# Refining a minibinder against galactoside O-acetyltransferase

The target is galactoside O-acetyltransferase, an enzyme that transfers acetyl groups to galactosides. The sequence used here may represent a single domain.

Target sequence: MNRSSFKKIFNYISYQFTRCAPTNRMRLFGIKRMGYVSIGEHCYIGPNLTITPFGGDYFENNGKNEKLLILKNRVTLGPNVTLLCSMHPEESKLSKIYGKIEAISIEDDVWIGAGAILLGGVQIGHCSIVGAGAVVTKDVPPRTVVAGVPARPIKTLGDCE

The site is a mostly helical surface near the N-terminus, where hydrophobic side chains lie among polar and positively charged ones. A 63-residue minibinder meets it with two helices and the loop between them.

Starting design: MSDREIRTRLKYRIAKREHPGLTDDEIEEVFREYAKGFAEDYGENLDDLIALHREVVAEYRAQ

Computed backbone of the complex, before any changes:
Amino acid sequence: MNRSSFKKIFNYISYQFTRCAPTNRMRLFGIKRMGYVSIGEHCYIGPNLTITPFGGDYFENNGKNEKLLILKNRVTLGPNVTLLCSMHPEESKLSKIYGKIEAISIEDDVWIGAGAILLGGVQIGHCSIVGAGAVVTKDVPPRTVVAGVPARPIKTLGDCE
Amino acid sequence: MSDREIRTRLKYRIAKREHPGLTDDEIEEVFREYAKGFAEDYGENLDDLIALHREVVAEYRAQ
Repeated sequence: MNRSSFKKIFNYISYQFTRCAPTNRMRLFGIKRMGYVSIGEHCYIGPNLTITPFGGDYFENNGKNEKLLILKNRVTLGPNVTLLCSMHPEESKLSKIYGKIEAISIEDDVWIGAGAILLGGVQIGHCSIVGAGAVVTKDVPPRTVVAGVPARPIKTLGDCE
Repeated sequence: MSDREIRTRLKYRIAKREHPGLTDDEIEEVFREYAKGFAEDYGENLDDLIALHREVVAEYRAQ
């Protein structure tokens, strides 16, 4: 198997393993093998994580070692979180006008609630909470709780000890 | 069933489902890279992991 096909298959299997594995330890092993992900220590990765452009498609992008998803330390992702690093209407005529691939950055001690959706290019500041089912379209400041569709700040937090 | 057996079976099932055109030799090539990762990260024995993978392949072929 040539090296390009190997990397493509390896990353795609790693993505699917991250989604499906029954324990956090196994899901962490999977996500650490995805070439476009950087992850810090002591994270929790909920099941059924969705990341676009899915595991297989992004590594054909220019061959660069670019990180599309950056998770820092002690991040918690609830189940069924969706991270839209790639937002492209692939076969639509809209692809001539719209479509982007932008990194998502999630800082230390962030908690992303179950079923939340993050758009590409957002940064979630440290110690912040994204409510379950929220759709995050803009950066979230540190120590901020956001919720809703589109997500809005609803509370400021104190120190996270 | 041990965590090692669970993840080995899961990886093989994913590989067969998502890449049905791969030979078992090609799947083993991918699995060797995972096994190196488990050896490096968790101190697991590489030869034991390969042996377990081959047992899983043999079981699936005997169905």

All structures and binding outcomes described here come from computation, not from experiment. Each variant is made from the working design, the best so far, and compared with it.

## K11Q

Replacing K11 with glutamine in the binder's first helix increases predicted affinity. Both side chains rest against target F17, so the contacts do not explain the gain. Removing a positive charge may help near this arginine-bearing site. Q11 enters the working design.

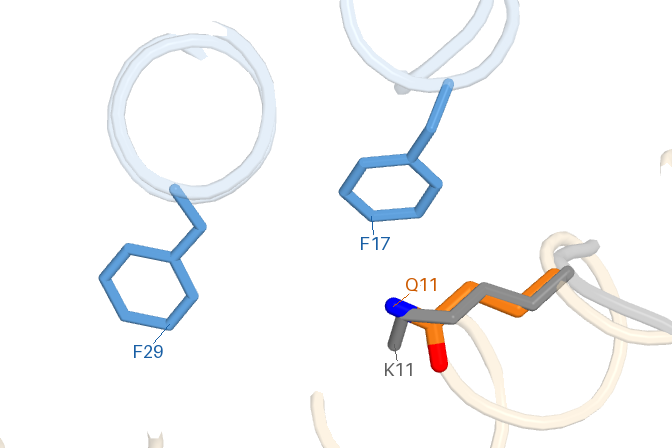
K11Q near target F17 and F29, with the old side chain in gray, the new one in orange and target residues in blue. Each close-up shows one of several predicted models, with close polar atoms joined by dashes; the description keeps to bonds found in a majority of the models.

## E18I and E29W

With E18I in the first helix and E29W in the second, computed binding goes down sharply. Binder E18 had hydrogen-bonded to target Y12, and binder E29 had touched target F6. The variant cannot be placed reliably on the target, so its contacts are unknown and neither replacement can be singled out. Both are discarded.

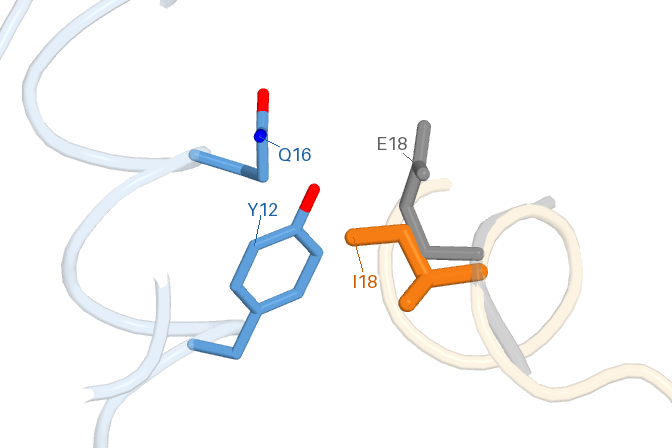
E18I beside target Y12 and Q16.

## E33S

Predicted binding is weaker when E33, in the second helix, becomes serine. The glutamate lies against target F6 and F10, whereas the short serine reaches only F10. Leaving F6 less covered may contribute to the loss. The working design keeps E33.

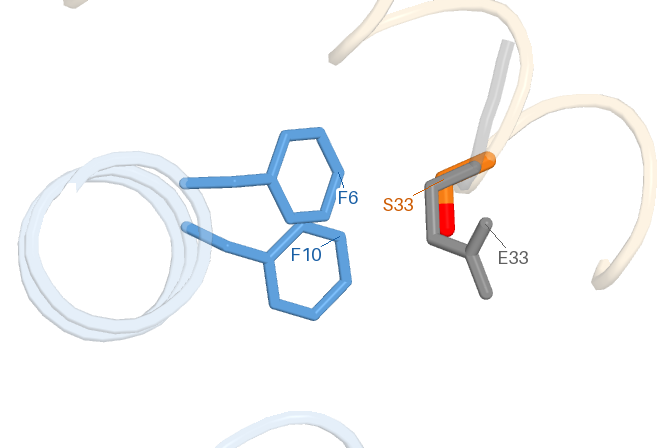
E33S with target F6 and F10.

## Y34L

Leucine in place of the neighboring Y34 decreases predicted affinity. The tyrosine packs against target F10 and I13 and hydrogen-bonds to target S14 and the nearby backbone. Leucine keeps only the F10 contact, suggesting that a branched aliphatic group fills this space less well than a flat ring. Y34 stays.

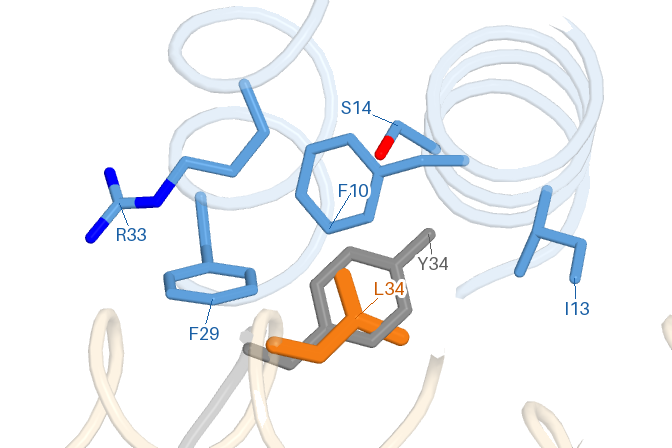
Y34L among target F10, I13, S14, F29 and R33.

## E33L

Computed binding goes down with leucine at binder position 33. Like glutamate, it touches both target F6 and F10, so the contacts leave the loss unexplained. A more hydrophobic side chain is not automatically an improvement, even beside aromatic rings. The replacement is dropped.

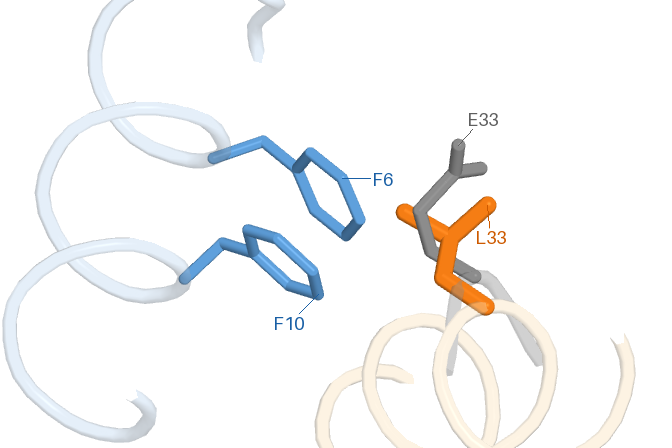
E33L next to target F6 and F10.

## Y34H and Y42W

Making Y34H and Y42W together in the second helix gives stronger predicted binding. Histidine retains the packing against target F10 and I13 and the hydrogen bond to S14, gives up the backbone hydrogen bonds, and adds contact with target F29. At binder position 42, tyrosine had touched target F29, while the larger tryptophan also spreads over R25 and M26. Elsewhere, binder I6 loses contact with target P22 and M26.

The broader tryptophan surface could be helping, but the gain belongs to the pair. Both replacements are carried forward.

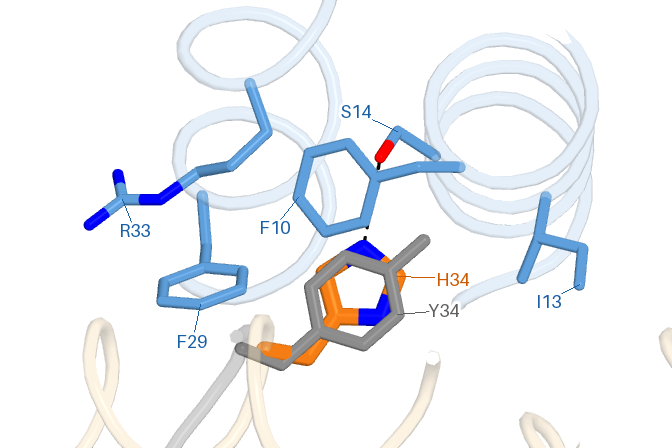
Y34H surrounded by target F10, I13, S14, F29 and R33.

## E33Y and G37E

Combining E33Y with G37E, one turn apart in the second helix, causes a large decrease in predicted affinity. Binder E33 had rested on target F6 and F10, while G37 only grazed target F29 and R33. No trustworthy bound arrangement emerges for the variant. Added bulk could crowd this face, though either replacement might be responsible. Neither is kept.

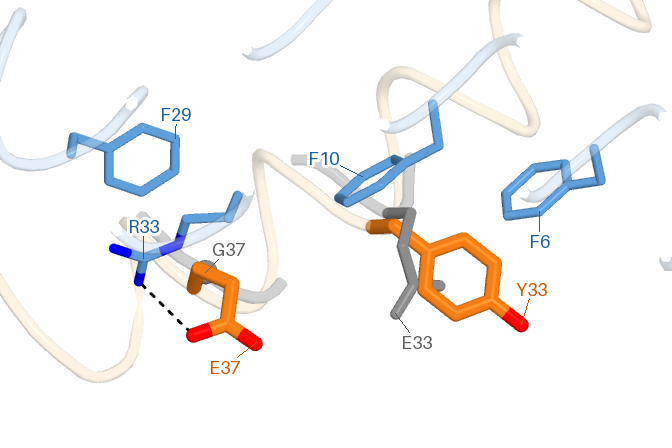
E33Y and G37E with target F6, F10, F29 and R33.

## E18Y

Computed binding goes up when tyrosine replaces E18 at the end of the first helix. Glutamate both touched and hydrogen-bonded to target Y12. Tyrosine gives up that bond but packs against Y12 and also target Q16. The wider contact of a ring appears to be worth more here than the original polar interaction. Y18 joins the working design.

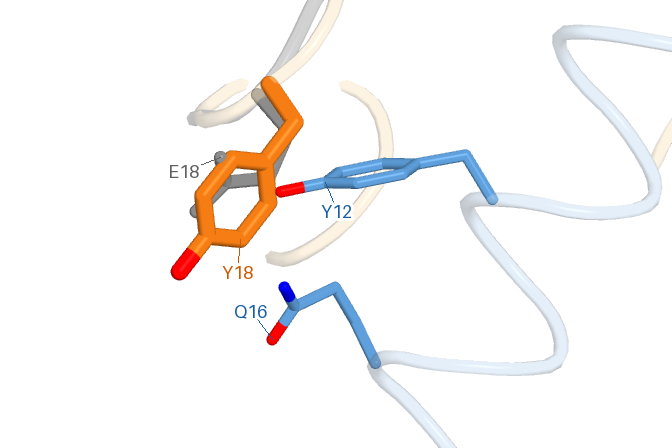
E18Y alongside target Y12 and Q16.

## R7F

The first-helix replacement R7F makes predicted binding stronger. Arginine lay against target F17 and M26, whereas phenylalanine contacts F17 and F29. An uncharged ring plausibly suits these aromatic neighbors better.

The surroundings adjust too. Binder I6 regains target M26, binder I14 reaches target C20 and binder H19 touches target Y12, while binder H34 loses target F29. F7 is adopted.

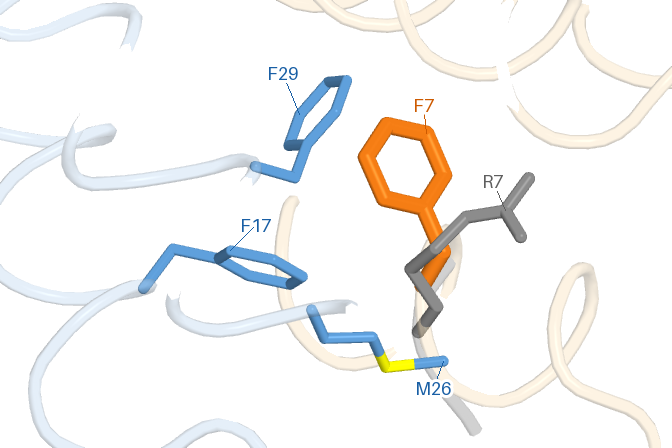
R7F near target F17, M26 and F29.

## E26D

Shortening E26 to aspartate in the second helix leaves predicted affinity essentially unchanged. Either acidic side chain touches target M1, so the extra length seems unimportant at this edge of the site. E26 remains.

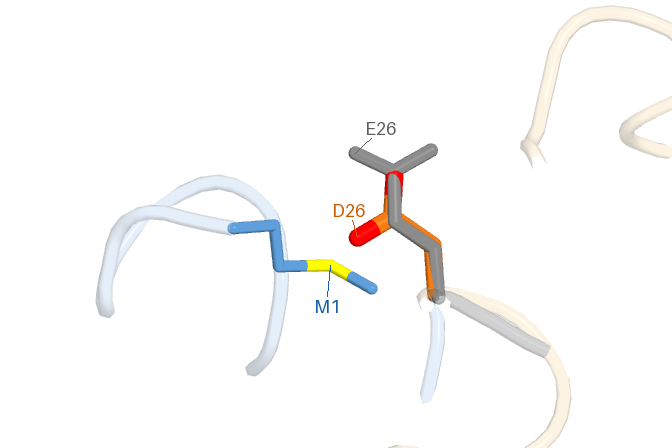
E26D beside target M1.

## H34F

With phenylalanine replacing binder H34, computed binding holds about steady. Histidine packs against target F10 and I13 and hydrogen-bonds to S14. Phenylalanine cannot make that bond, but touches all of these residues along with target F29 and R33. Broader packing may offset the missing bond, consistent with a ring being the main requirement. The working design retains H34.

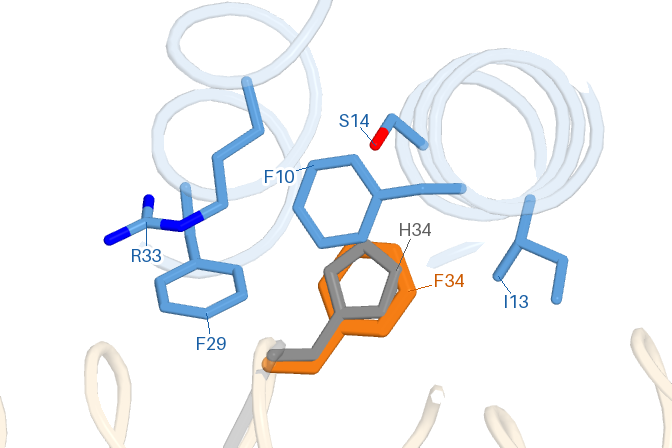
H34F among target F10, I13, S14, F29 and R33.

## D3A

Near the start of the first helix, D3A has little effect on predicted binding. Aspartate rests against target M26, which alanine only brushes. That contact probably contributes little, and D3 is left in place.

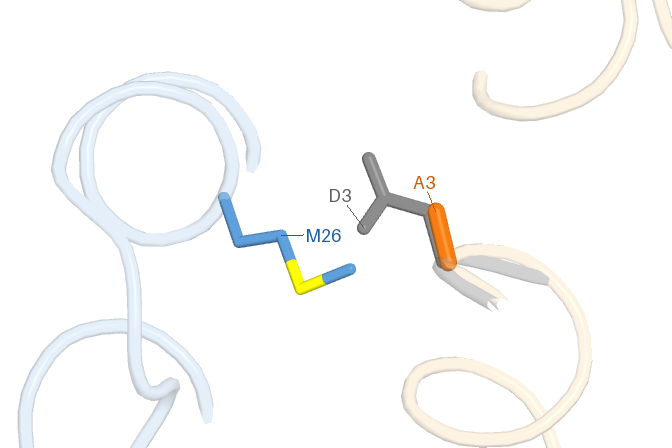
D3A next to target M26.

## F7L

Predicted affinity decreases when binder F7 becomes leucine. The ring contacted target F17 and F29, while leucine contacts F17 and M26, as the original arginine did. Binder D3 gains a salt bridge to target R25, and binder H34 picks up target F17 and F29. However, binder I14 loses target C20, and binder D41 loses its backbone hydrogen bond to target R25.

Hydrophobicity alone seems insufficient at position 7, where a ring reaching target F29 may matter. F7 stays.

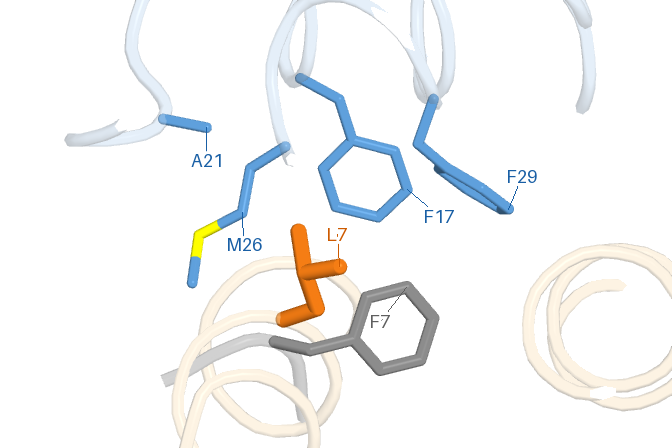
F7L with target F17, A21, M26 and F29.

## F7W

Tryptophan at the same position gives roughly equal computed binding. It preserves the contacts with target F17 and F29, supporting the idea that this spot suits an aromatic side chain. New hydrogen bonds, from binder Y18 to target Q16 and from binder H34 to the backbone of target F10, bring no net gain. F7 is retained.

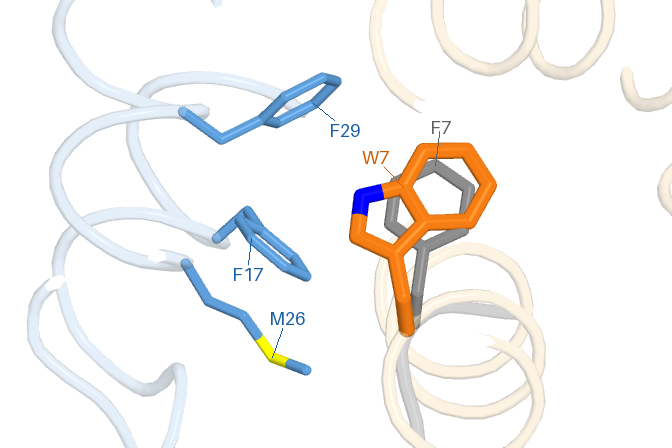
F7W near target F17, M26 and F29.

## L10F

Enlarging L10 to phenylalanine in the first helix makes predicted binding weaker. Leucine sits against target F17, C20 and A21, and the ring adds target Q16. Binder H34 also gains target F29 and a hydrogen bond to the target backbone. Yet binder I14 loses target F17 and C20, and binder F38 loses target F29. The larger side chain may disturb its neighbors' packing, so L10 is kept.

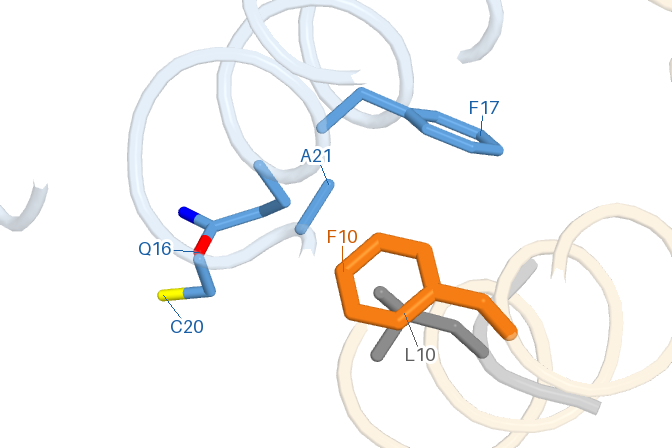
L10F against target Q16, F17, C20 and A21.

## E29K

Reversing the charge with E29K in the second helix barely moves predicted affinity. Glutamate hydrogen-bonds to the backbone of target M1 and packs against target F6, while lysine only skims F6. These peripheral interactions appear dispensable. The working design keeps E29.

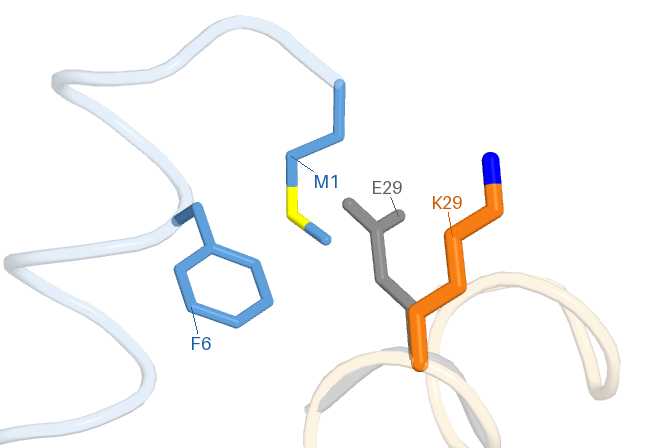
E29K beside target M1 and F6.

## D41E

Computed binding is much the same after D41E, late in the second helix. Both residues form a salt bridge with target R33 and a backbone hydrogen bond with target R25. The longer glutamate also touches target F29, without evident benefit. D41 remains.

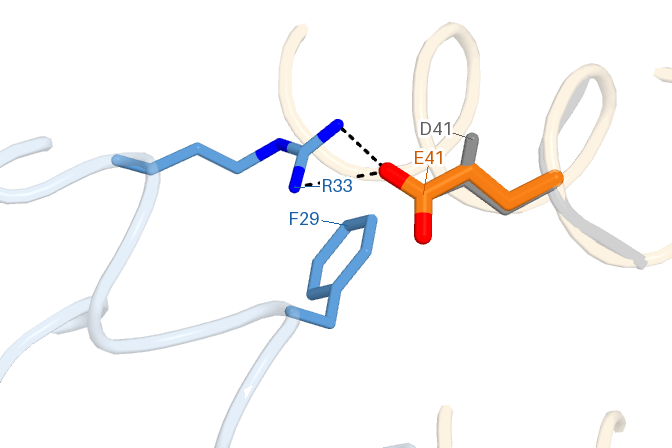
D41E with target F29 and R33.

## Q11F

Phenylalanine in place of binder Q11 leaves predicted binding about level. Glutamine touches target F17, whereas the ring touches target I13 instead. Trading one contact for another seems to offer no advantage, and Q11 stays.

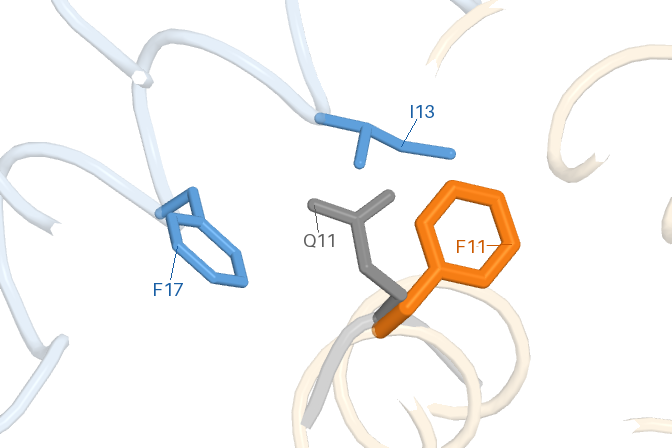
Q11F near target I13 and F17.

## The resulting design

The best design carries R7F, K11Q, E18Y, Y34H and Y42W. Its predicted binding is far stronger than that of the starting design, and its interface is modelled with confidence.

Final sequence: MSDREIFTRLQYRIAKRYHPGLTDDEIEEVFREHAKGFAEDWGENLDDLIALHREVVAEYRAQ

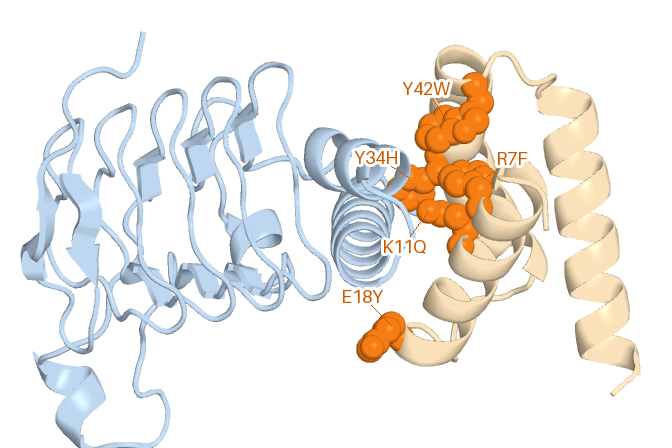
The whole final complex, with the target in pale blue, the binder in pale orange and side chains that differ from the start as orange spheres.

## What this target wants from a binder

The predictions favor aromatic side chains at particular places. Binder position 7 suits phenylalanine or tryptophan against target F17 and F29, and position 18 suits tyrosine against target Y12 and Q16. Position 34 does well with a ring beside target F10, I13 and S14, with or without a hydrogen bond. Tryptophan at position 42 covers target R25, M26 and F29, although its benefit is seen only together with Y34H.

Around these rings, the predictions favor leucine at binder position 10, glutamate at 33, and glutamine over lysine at 11. Either acidic residue at 41 pairs with target R33. Binder I6, I14, H19, V30 and F38 supply further packing, but their importance is untested. Positions 3, 26 and 29 tolerate the individual replacements D3A, E26D and E29K.

The computed results argue against leucine at binder positions 7 or 34, phenylalanine at 10, and serine or leucine at 33. The largest predicted losses come from combining E18I with E29W, or E33Y with G37E. Overall, added bulk appears useful where it extends the packing without displacing the contacts around it.